# Substitutions in a nanobody against the thioesterase YigI

The target is YigI, a medium/long-chain acyl-CoA thioesterase from Burkholderiales: MSAEFTPDEAVSVMALSMPGCVRGLGITVDELGEGRASLRMPANEMSCREGEIFAGQALATLADTAMCFAVWSDGRGRRPIATVDLHVTFLRGGGKEDLLAHAEVIRSGKTLAFCRVSMVLAHSGKEIATAVATFSLPA

The starting binder is a nanobody: EVQLVESGGGLVQPGRSLTLSCAASGFTFSRYNMGWYRQAPGKQRELVAAIVGTTTSYADSVKGRFTISRDNAKNSIYLQMNSLRPEDTALYYCAADNSLEAKSYWGQGTQVTVSS

This is the structural model for those sequences.
């Protein structure tokens, strides 16, 4: 029996359970399931620095959120998890189009989950950042 | 058992007002963030208004016309809808979410129809 993190629940989380700094980024959910999550962040005044280039803080926020949703998509559903560490590598600058975060669980064990995410520009396909993270899982 | 029960929907003429109510039970209401969503036929469910902590927010399409409020003593939230338009026709849902408990609850919805 699987608990499923559903699109309706994801919509609720994005609107009702994220802090203001996350909610302001306009992040939407494209796909969920099978230990994966694809999120979308528009280029706007909240997510970008001068020249409509995505800010590192927005990229880190998107990475953490996308990998969290990937953990909830691992067949065990939404549960109170916490980020233990987050390592973001900023590969190149990019902006002026939507950014896609494709997150996946590498391994989801009893007490820890390990994830990675690739963040790519939606039209040009350039990967502008990547990240890995560890999450603590409840007992 | 958790319940969110919407009421106050109905048929109204364009330009008129309605107040929706949502009564909550079965959870510690003050610990939950609350929102109103709507879904028109053939469309995706969309956020209309939210209260997160003390901050209210609104969809662009309803700003200036709709007001969300909550009353923790009555375990209720409200949506005051003024200057209603045919485009506001939808099934309106109440939702509750708490990140610490990782729980979301939804009501069954109340129909609002704006038509001459």
């Amino acid at each position: 029996m699987s608990a499923e993190f559903t699109p309706d629940e994801a919509v609720s989380v994005m609107a009702l359970s994220m802090p203001g700094c996350v909610r302001g980024l306009g992040i939407t959910v494209d796909e969920l399931g099978e230990g994966r999550a694809s999120l979308r962040m528009p280029a706007n005044e909240m997510s970008c620095r001068e020249g409509e280039i995505f800010a590192g803080q927005a990229l880190a926020t998107l990475a953490d959120t996308a990998m969290c949703f990937a953990v909830w998509s691992d067949g065990r559903g939404r549960r109170p998890i916490a980020t233990v560490d987050l390592h973001v590598t900023f590969l190149r600058g990019g902006g002026k189009e939507d950014l896609l975060a494709h997150a996946e669980v590498i391994r989801s064990g009893k007490t820890l989950a390990f994830c990675r995410v690739s963040m790519v520009l939606a039209h040009s396909g350039k990967e502008i950042a990547t990240a890995v993270a560890t999450f603590s899982l409840p007992a | 058992e958790v319940q969110l029960v919407e009421s106050g929907g109905g048929l109204v003429q364009p330009g008129r007002s309605l107040t929706l109510s949502c009564a909550a039970s079965g959870f510690t209401f003050s610990r939950y963030n609350m929102g109103w969503y709507r879904q028109a036929p053939g469309k995706q469910r969309e956020l209309v208004a939210a209260i997160v902590g003390t901050t209210t927010s609104y969809a662009d399409s309803v700003k200036g016309r709709f007001t969300i409020s909550r009353d923790n003593a009555k375990n209720s939230i409200y949506l005051q809808m003024n200057s209603l338009r045919p485009e506001d026709t939808a099934l309106y849902y109440c939702a509750a979410d708490n990140s610490l408990e990782a729980k979301s609850y939804w009501g069954q919805g109340t129909q609002v129809t704006v038509s001459s």

The site combines the target's helical residues D8, E9, V11, S12, V13, A15, L16, S17 and R23 with its loop residues R78, R79 and P80. The nanobody meets it with both its framework and its three binding loops, the CDRs. Numbering is sequential along each chain and follows no antibody scheme.

All structures and binding changes here are computed predictions, with nothing measured. Each mutant is built from the best design so far, the working design, and compared with it.

## N33D

The binder's N33, in CDR1, rests against target L16 and hydrogen-bonds to its backbone. True or false: N33D would raise predicted affinity?

False; it falls sharply, and no reliable bound structure emerges. Asparagine can donate a hydrogen bond where aspartate normally cannot, so a missing donor or a poorly accommodated charge may be responsible.

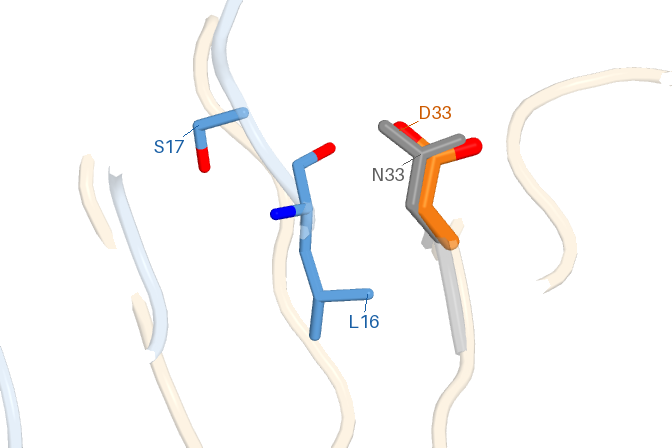
N33D is shown with target L16 and S17, with the old side chain gray, the new one orange and target residues blue. The close-ups each come from a single predicted structure, whose polar contacts are dashed; the text counts only contacts that most of the models share.

## N33A

N33A trims the same asparagine to a methyl group, removing the amide that reaches the backbone of target L16. What's the call: keep, cut or indifferent?

Cut; predicted binding is far worse, and the binder's placement becomes uncertain. Alanine adds no charge, which suggests that losing the amide is costly in itself.

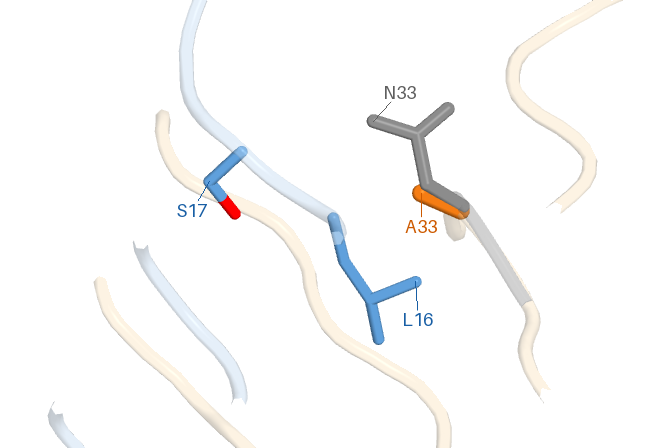
N33A appears beside target L16 and S17.

## N33F/E101D

This mutant puts an aromatic ring at binder position 33, against target L16, and shortens E101, a CDR3 residue that grazes target P80. Should it be expected to bind worse than the working design?

Yes, far worse, with no trustworthy structure to inspect. The substitutions cannot be separated, but phenylalanine also lacks asparagine's hydrogen-bond donor, so the same explanation could apply.

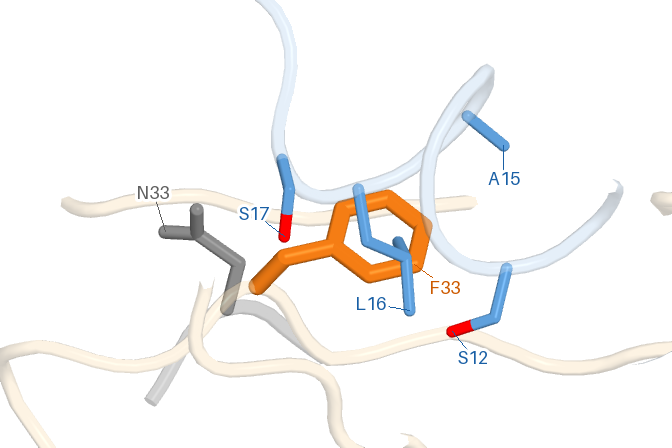
N33F is overlaid on the earlier design's pose, with target S12, A15, L16 and S17.

## S99A

In CDR3, the binder's S99 only brushes target S17 and R78. True or false: removing its hydroxyl with S99A would boost modelled affinity?

True, it goes up, and S99A enters the working design. Alanine touches the same residues just as lightly, so the contacts don't explain the gain. Possibly the hydroxyl was giving up water without finding a good partner in return.

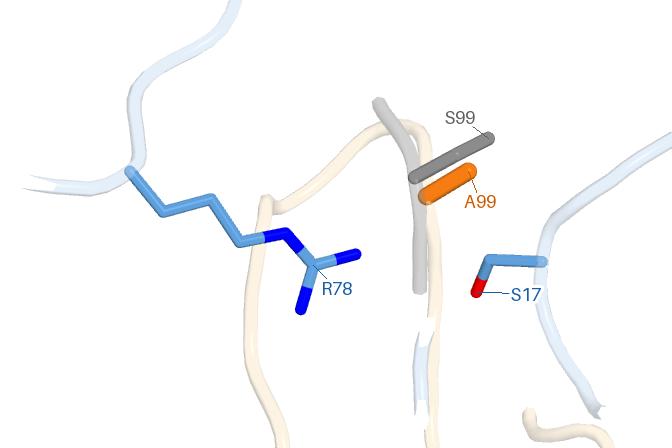
S99A is drawn with target S17 and R78.

## K103Q

The binder's K103, also in CDR3, has only marginal contact with target R78. K103Q removes its positive charge. Keep, cut or indifferent?

Cut; computed binding worsens. Glutamine makes the same faint contact, and removing a positive charge near an arginine might have seemed helpful. Lysine may instead contribute through longer-range attraction or the shape of the loop.

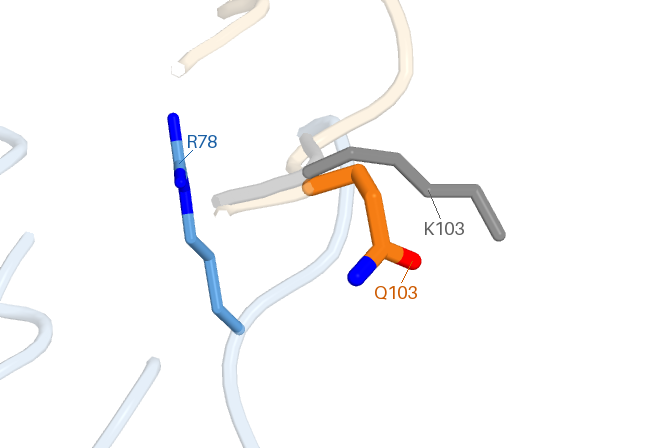
K103Q sits beside target R78.

## D97N

The binder's D97, in CDR3, hydrogen-bonds to target S12 and S17, lies against S12 and L16, and forms a salt bridge with R78. Is the neutral D97N mutant predicted to bind worse?

No, about the same, and the working design retains D97. Asparagine preserves the hydrogen bonds and L16 contact but loses the salt bridge and S12 packing. Binder S104 switches its hydrogen bond from target R78 to E9, and binder R45 gains packing against target D8. The salt bridge appears dispensable, perhaps because these shifts compensate.

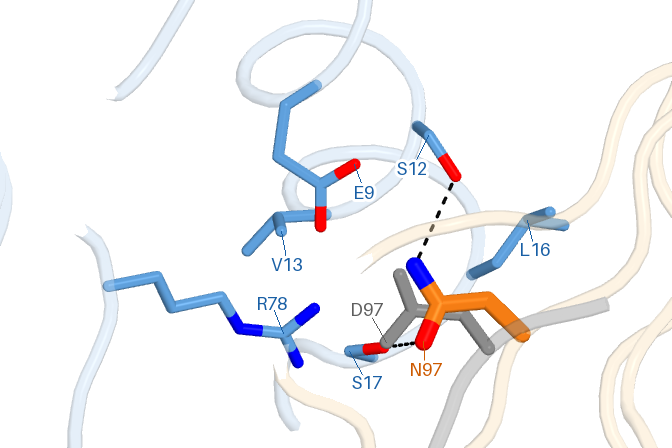
D97N is shown among target E9, S12, V13, L16, S17 and R78.

## M34W

The binder's M34, in CDR1, scarcely reaches target L16. True or false: the bulkier M34W would increase predicted affinity?

False; it drops. Tryptophan makes no more of L16, and the binder's framework Y37 loses its hydrogen bond to the backbone of target V11. This position usually points into a nanobody's core, where a large ring could disturb neighbouring residues.

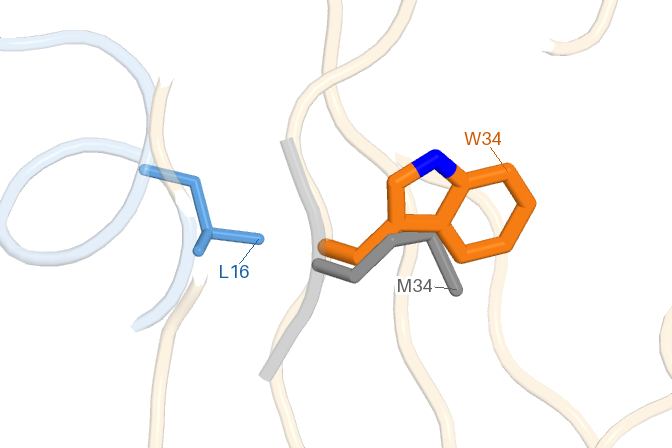
M34W appears with target L16.

## S57T/N98S

The binder's S57, in CDR2, has no lasting contact with the target, while N98, in CDR3, skims target S17 and R78. What's the call on S57T/N98S: keep, cut or indifferent?

Keep; predicted binding improves, and both substitutions carry forward. T57 still has no consistent partner, but the backbone of S98 now hydrogen-bonds to target R78, while binder S104 loses its bond to that arginine. The smaller serine may let the loop settle differently, although either substitution could supply the gain.

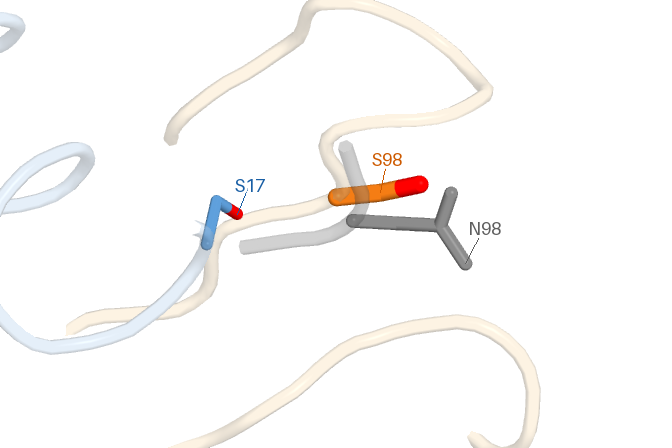
N98S is drawn beside target S17.

## A102L

The binder's A102, in CDR3, nestles against the target loop at R78, R79 and P80. Should we expect the larger A102L to bind worse than the working design?

No, it is predicted to bind better, so L102 stays. Leucine meets the same loop residues, and binder S104 gains a hydrogen bond to target S12. Proline's ring and the arginines' carbon stems offer a nonpolar surface that leucine probably covers more fully.

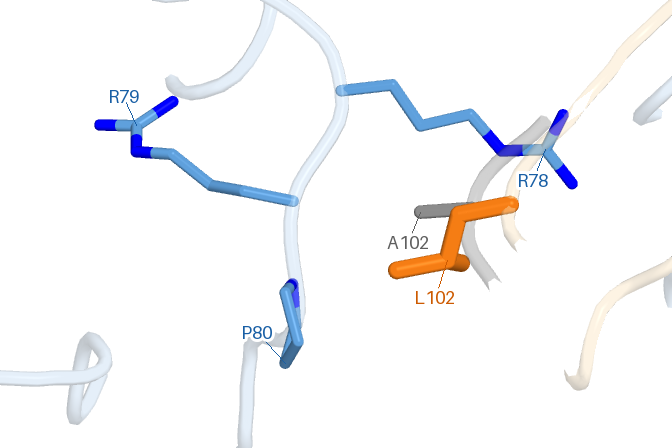
A102L is shown against target R78, R79 and P80.

## V52I/L102A

The binder's V52, in CDR2, leans on target L16 and R23, while L102 covers target R78, R79 and P80. True or false: enlarging the first and restoring alanine at the second would lift computed affinity?

False; it falls steeply. I52 keeps valine's partners, but A102 loses P80, and binder S104 no longer rests on target E9. Undoing the helpful leucine likely explains part of the drop, and its size suggests that isoleucine adds a cost too.

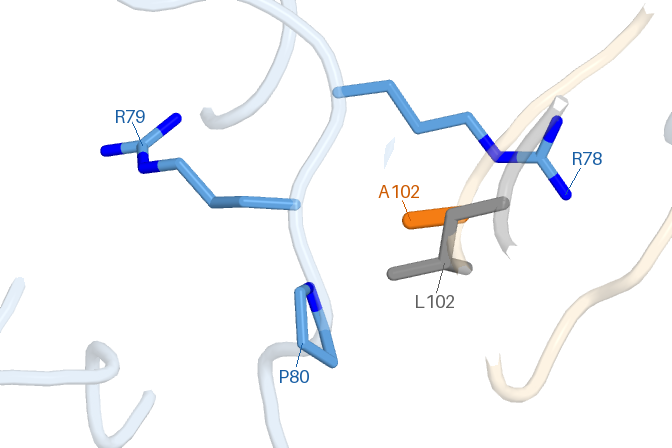
L102A appears with target R78, R79 and P80.

## V52S/S98D

Here the binder's V52, which meets target L16 and R23, becomes small and polar. Its S98, whose backbone bonds to target R78, becomes acidic. Keep, cut or indifferent?

Cut; modelled binding is much weaker. S52 has no stable target contact, and D98 only grazes S17 and R78. Hydrogen bonds from binder D97 to target S12 and from the binder's A99 backbone to target S17 also vanish, although binder N33 gains a bond to S17 and Y37 reaches target A15. Lost nonpolar packing and a disturbed CDR3 could both contribute.

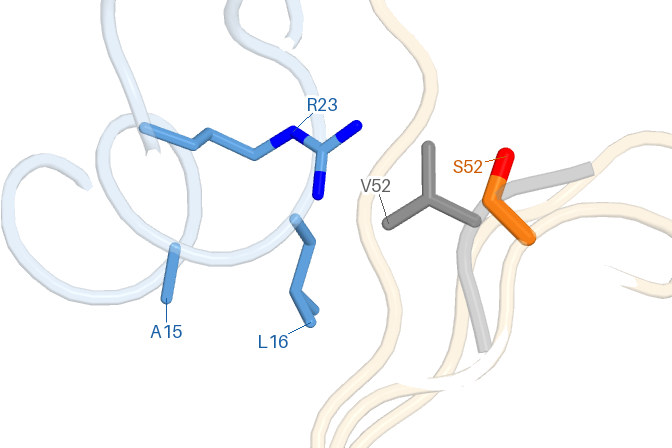
V52S is drawn with target A15, L16 and R23.

## D97S/S104I

The binder's D97 now engages target S12, V13, L16, S17 and R78. Further along CDR3, S104 lies against target E9 and hydrogen-bonds to S12. Is D97S/S104I expected to bind worse?

Yes, much worse, and the complex cannot be modelled with confidence. Serine may be too short to span target S12 and S17, and isoleucine has no hydroxyl for hydrogen bonding. Either change, or both, could be responsible.

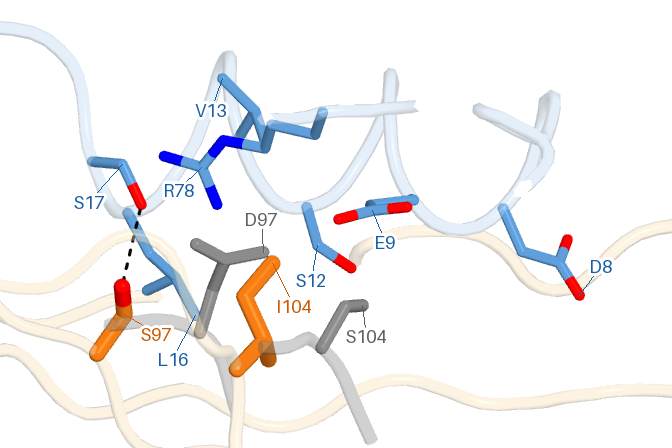
D97S/S104I is shown among target D8, E9, S12, V13, L16, S17 and R78.

## S98M/K103E

Both binder positions lie near target R78: S98 bonds to it through the backbone, and K103 brushes it. True or false: lengthening the first and reversing the second's charge would boost predicted affinity?

False; it declines heavily. M98 only skims S17 and R78, and E103 forms no salt bridge with R78. Binder D97 loses packing against target S12 and V13, and framework W106 loses its hydrogen bond to the target's D8 backbone. The loop may have shifted, though neither substitution can be singled out.

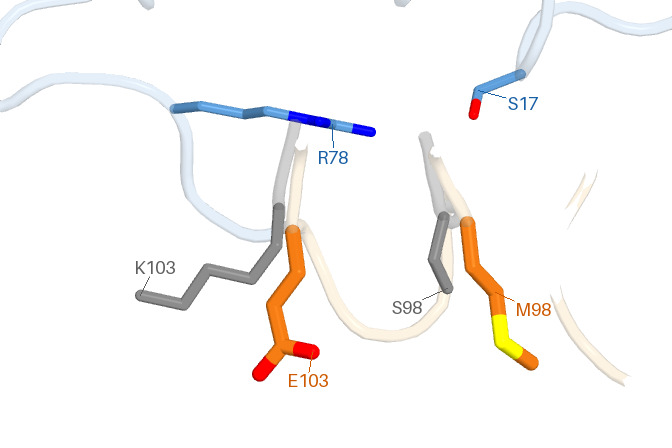
S98M/K103E appears beside target S17 and R78.

## L100Q

The binder's L100 sits in CDR3 without any persistent target contact, and L100Q makes it polar. Keep, cut or indifferent?

Indifferent; predicted binding is about level, so L100 remains. Glutamine finds no regular partner either, suggesting that this side chain faces solvent.

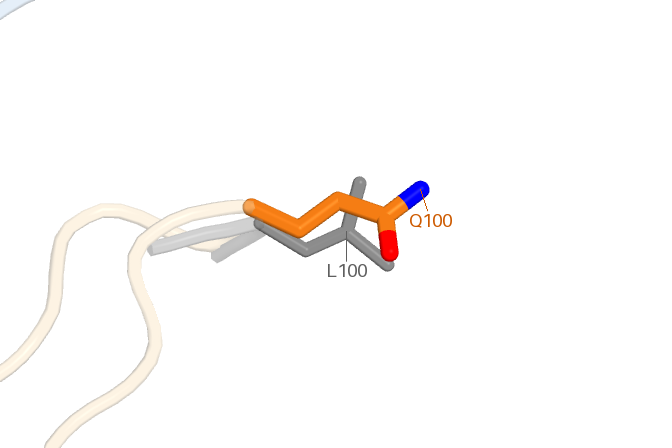
L100Q is shown with no target residue close enough to draw.

## D97E

D97E adds a carbon to the binder aspartate that hydrogen-bonds to target S12 and S17 and pairs with R78. Should this mutant bind worse in the prediction?

Yes, far worse. Glutamate retains aspartate's contacts and adds packing against S17, but the binder's S98 backbone loses its bond to target R78. Accommodating the extra length may displace the loop. Since asparagine was tolerated, size seems to matter more here than charge.

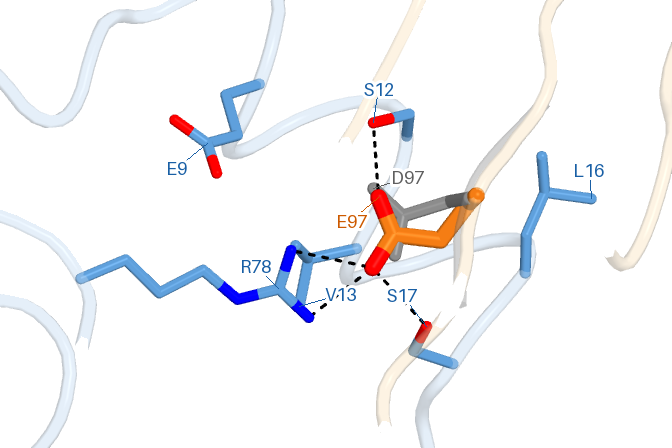
D97E is drawn among target E9, S12, V13, L16, S17 and R78.

## K103Y

K103Y replaces the flexible binder lysine at the fringe of target R78 with an aromatic ring. True or false: modelled affinity would rise?

False; it falls a long way. Tyrosine makes only glancing contact with target E9 and R78, while binder W106 loses its bond to the target's D8 backbone and its packing against V11. The ring may unsettle this edge of the interface, on top of any cost of losing the charge.

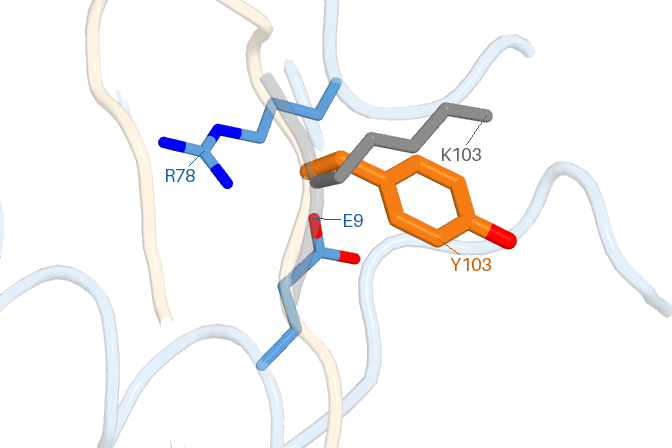
K103Y appears with target E9 and R78.

## S57T/N98S/S99A/A102L

The best design overall carries these four substitutions: EVQLVESGGGLVQPGRSLTLSCAASGFTFSRYNMGWYRQAPGKQRELVAAIVGTTTTYADSVKGRFTISRDNAKNSIYLQMNSLRPEDTALYYCAADSALELKSYWGQGTQVTVSS

It is predicted to bind far better than the starting nanobody, and its interface is modelled with confidence.

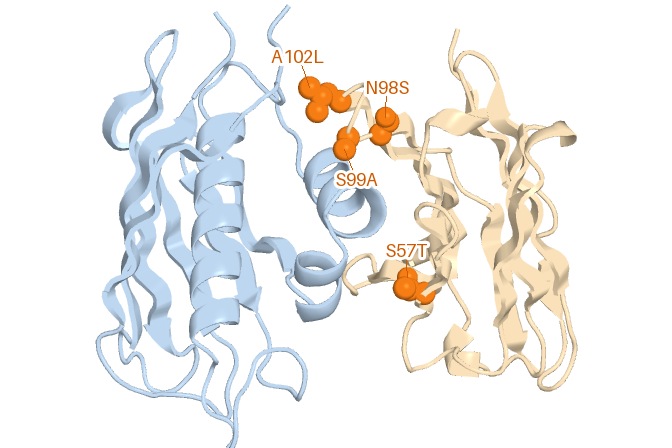
The whole final complex shows the target in pale blue and the binder in pale orange, with side chains that differ from the start as orange spheres.

## What YigI wants from a binder

Around target S12, L16 and S17, the predictions favor precisely sized polar side chains: asparagine at binder position 33, and aspartate or asparagine at 97. Beside these, they favor nonpolar cover, with leucine at 102 against target R78, R79 and P80. Valine at 52 and serine at 104 also look worth preserving, though each was changed only in a double mutant.

Small residues appear to suit binder positions 98 and 99, whose backbones bond to target R78 and S17. The framework supplies the rest of the interface: Y37 meets target V11, R45 pairs with D8, L47 covers A15, and W106 rests on D8, V11 and S12. None of these framework residues was varied.

The predictions argue against replacing the binder's N33, putting tryptophan at 34 or lengthening 97, and neither mutant that added an acid near target R78 helped. They also favor retaining K103: despite its faint contact, every mutant that replaces it is predicted to bind worse.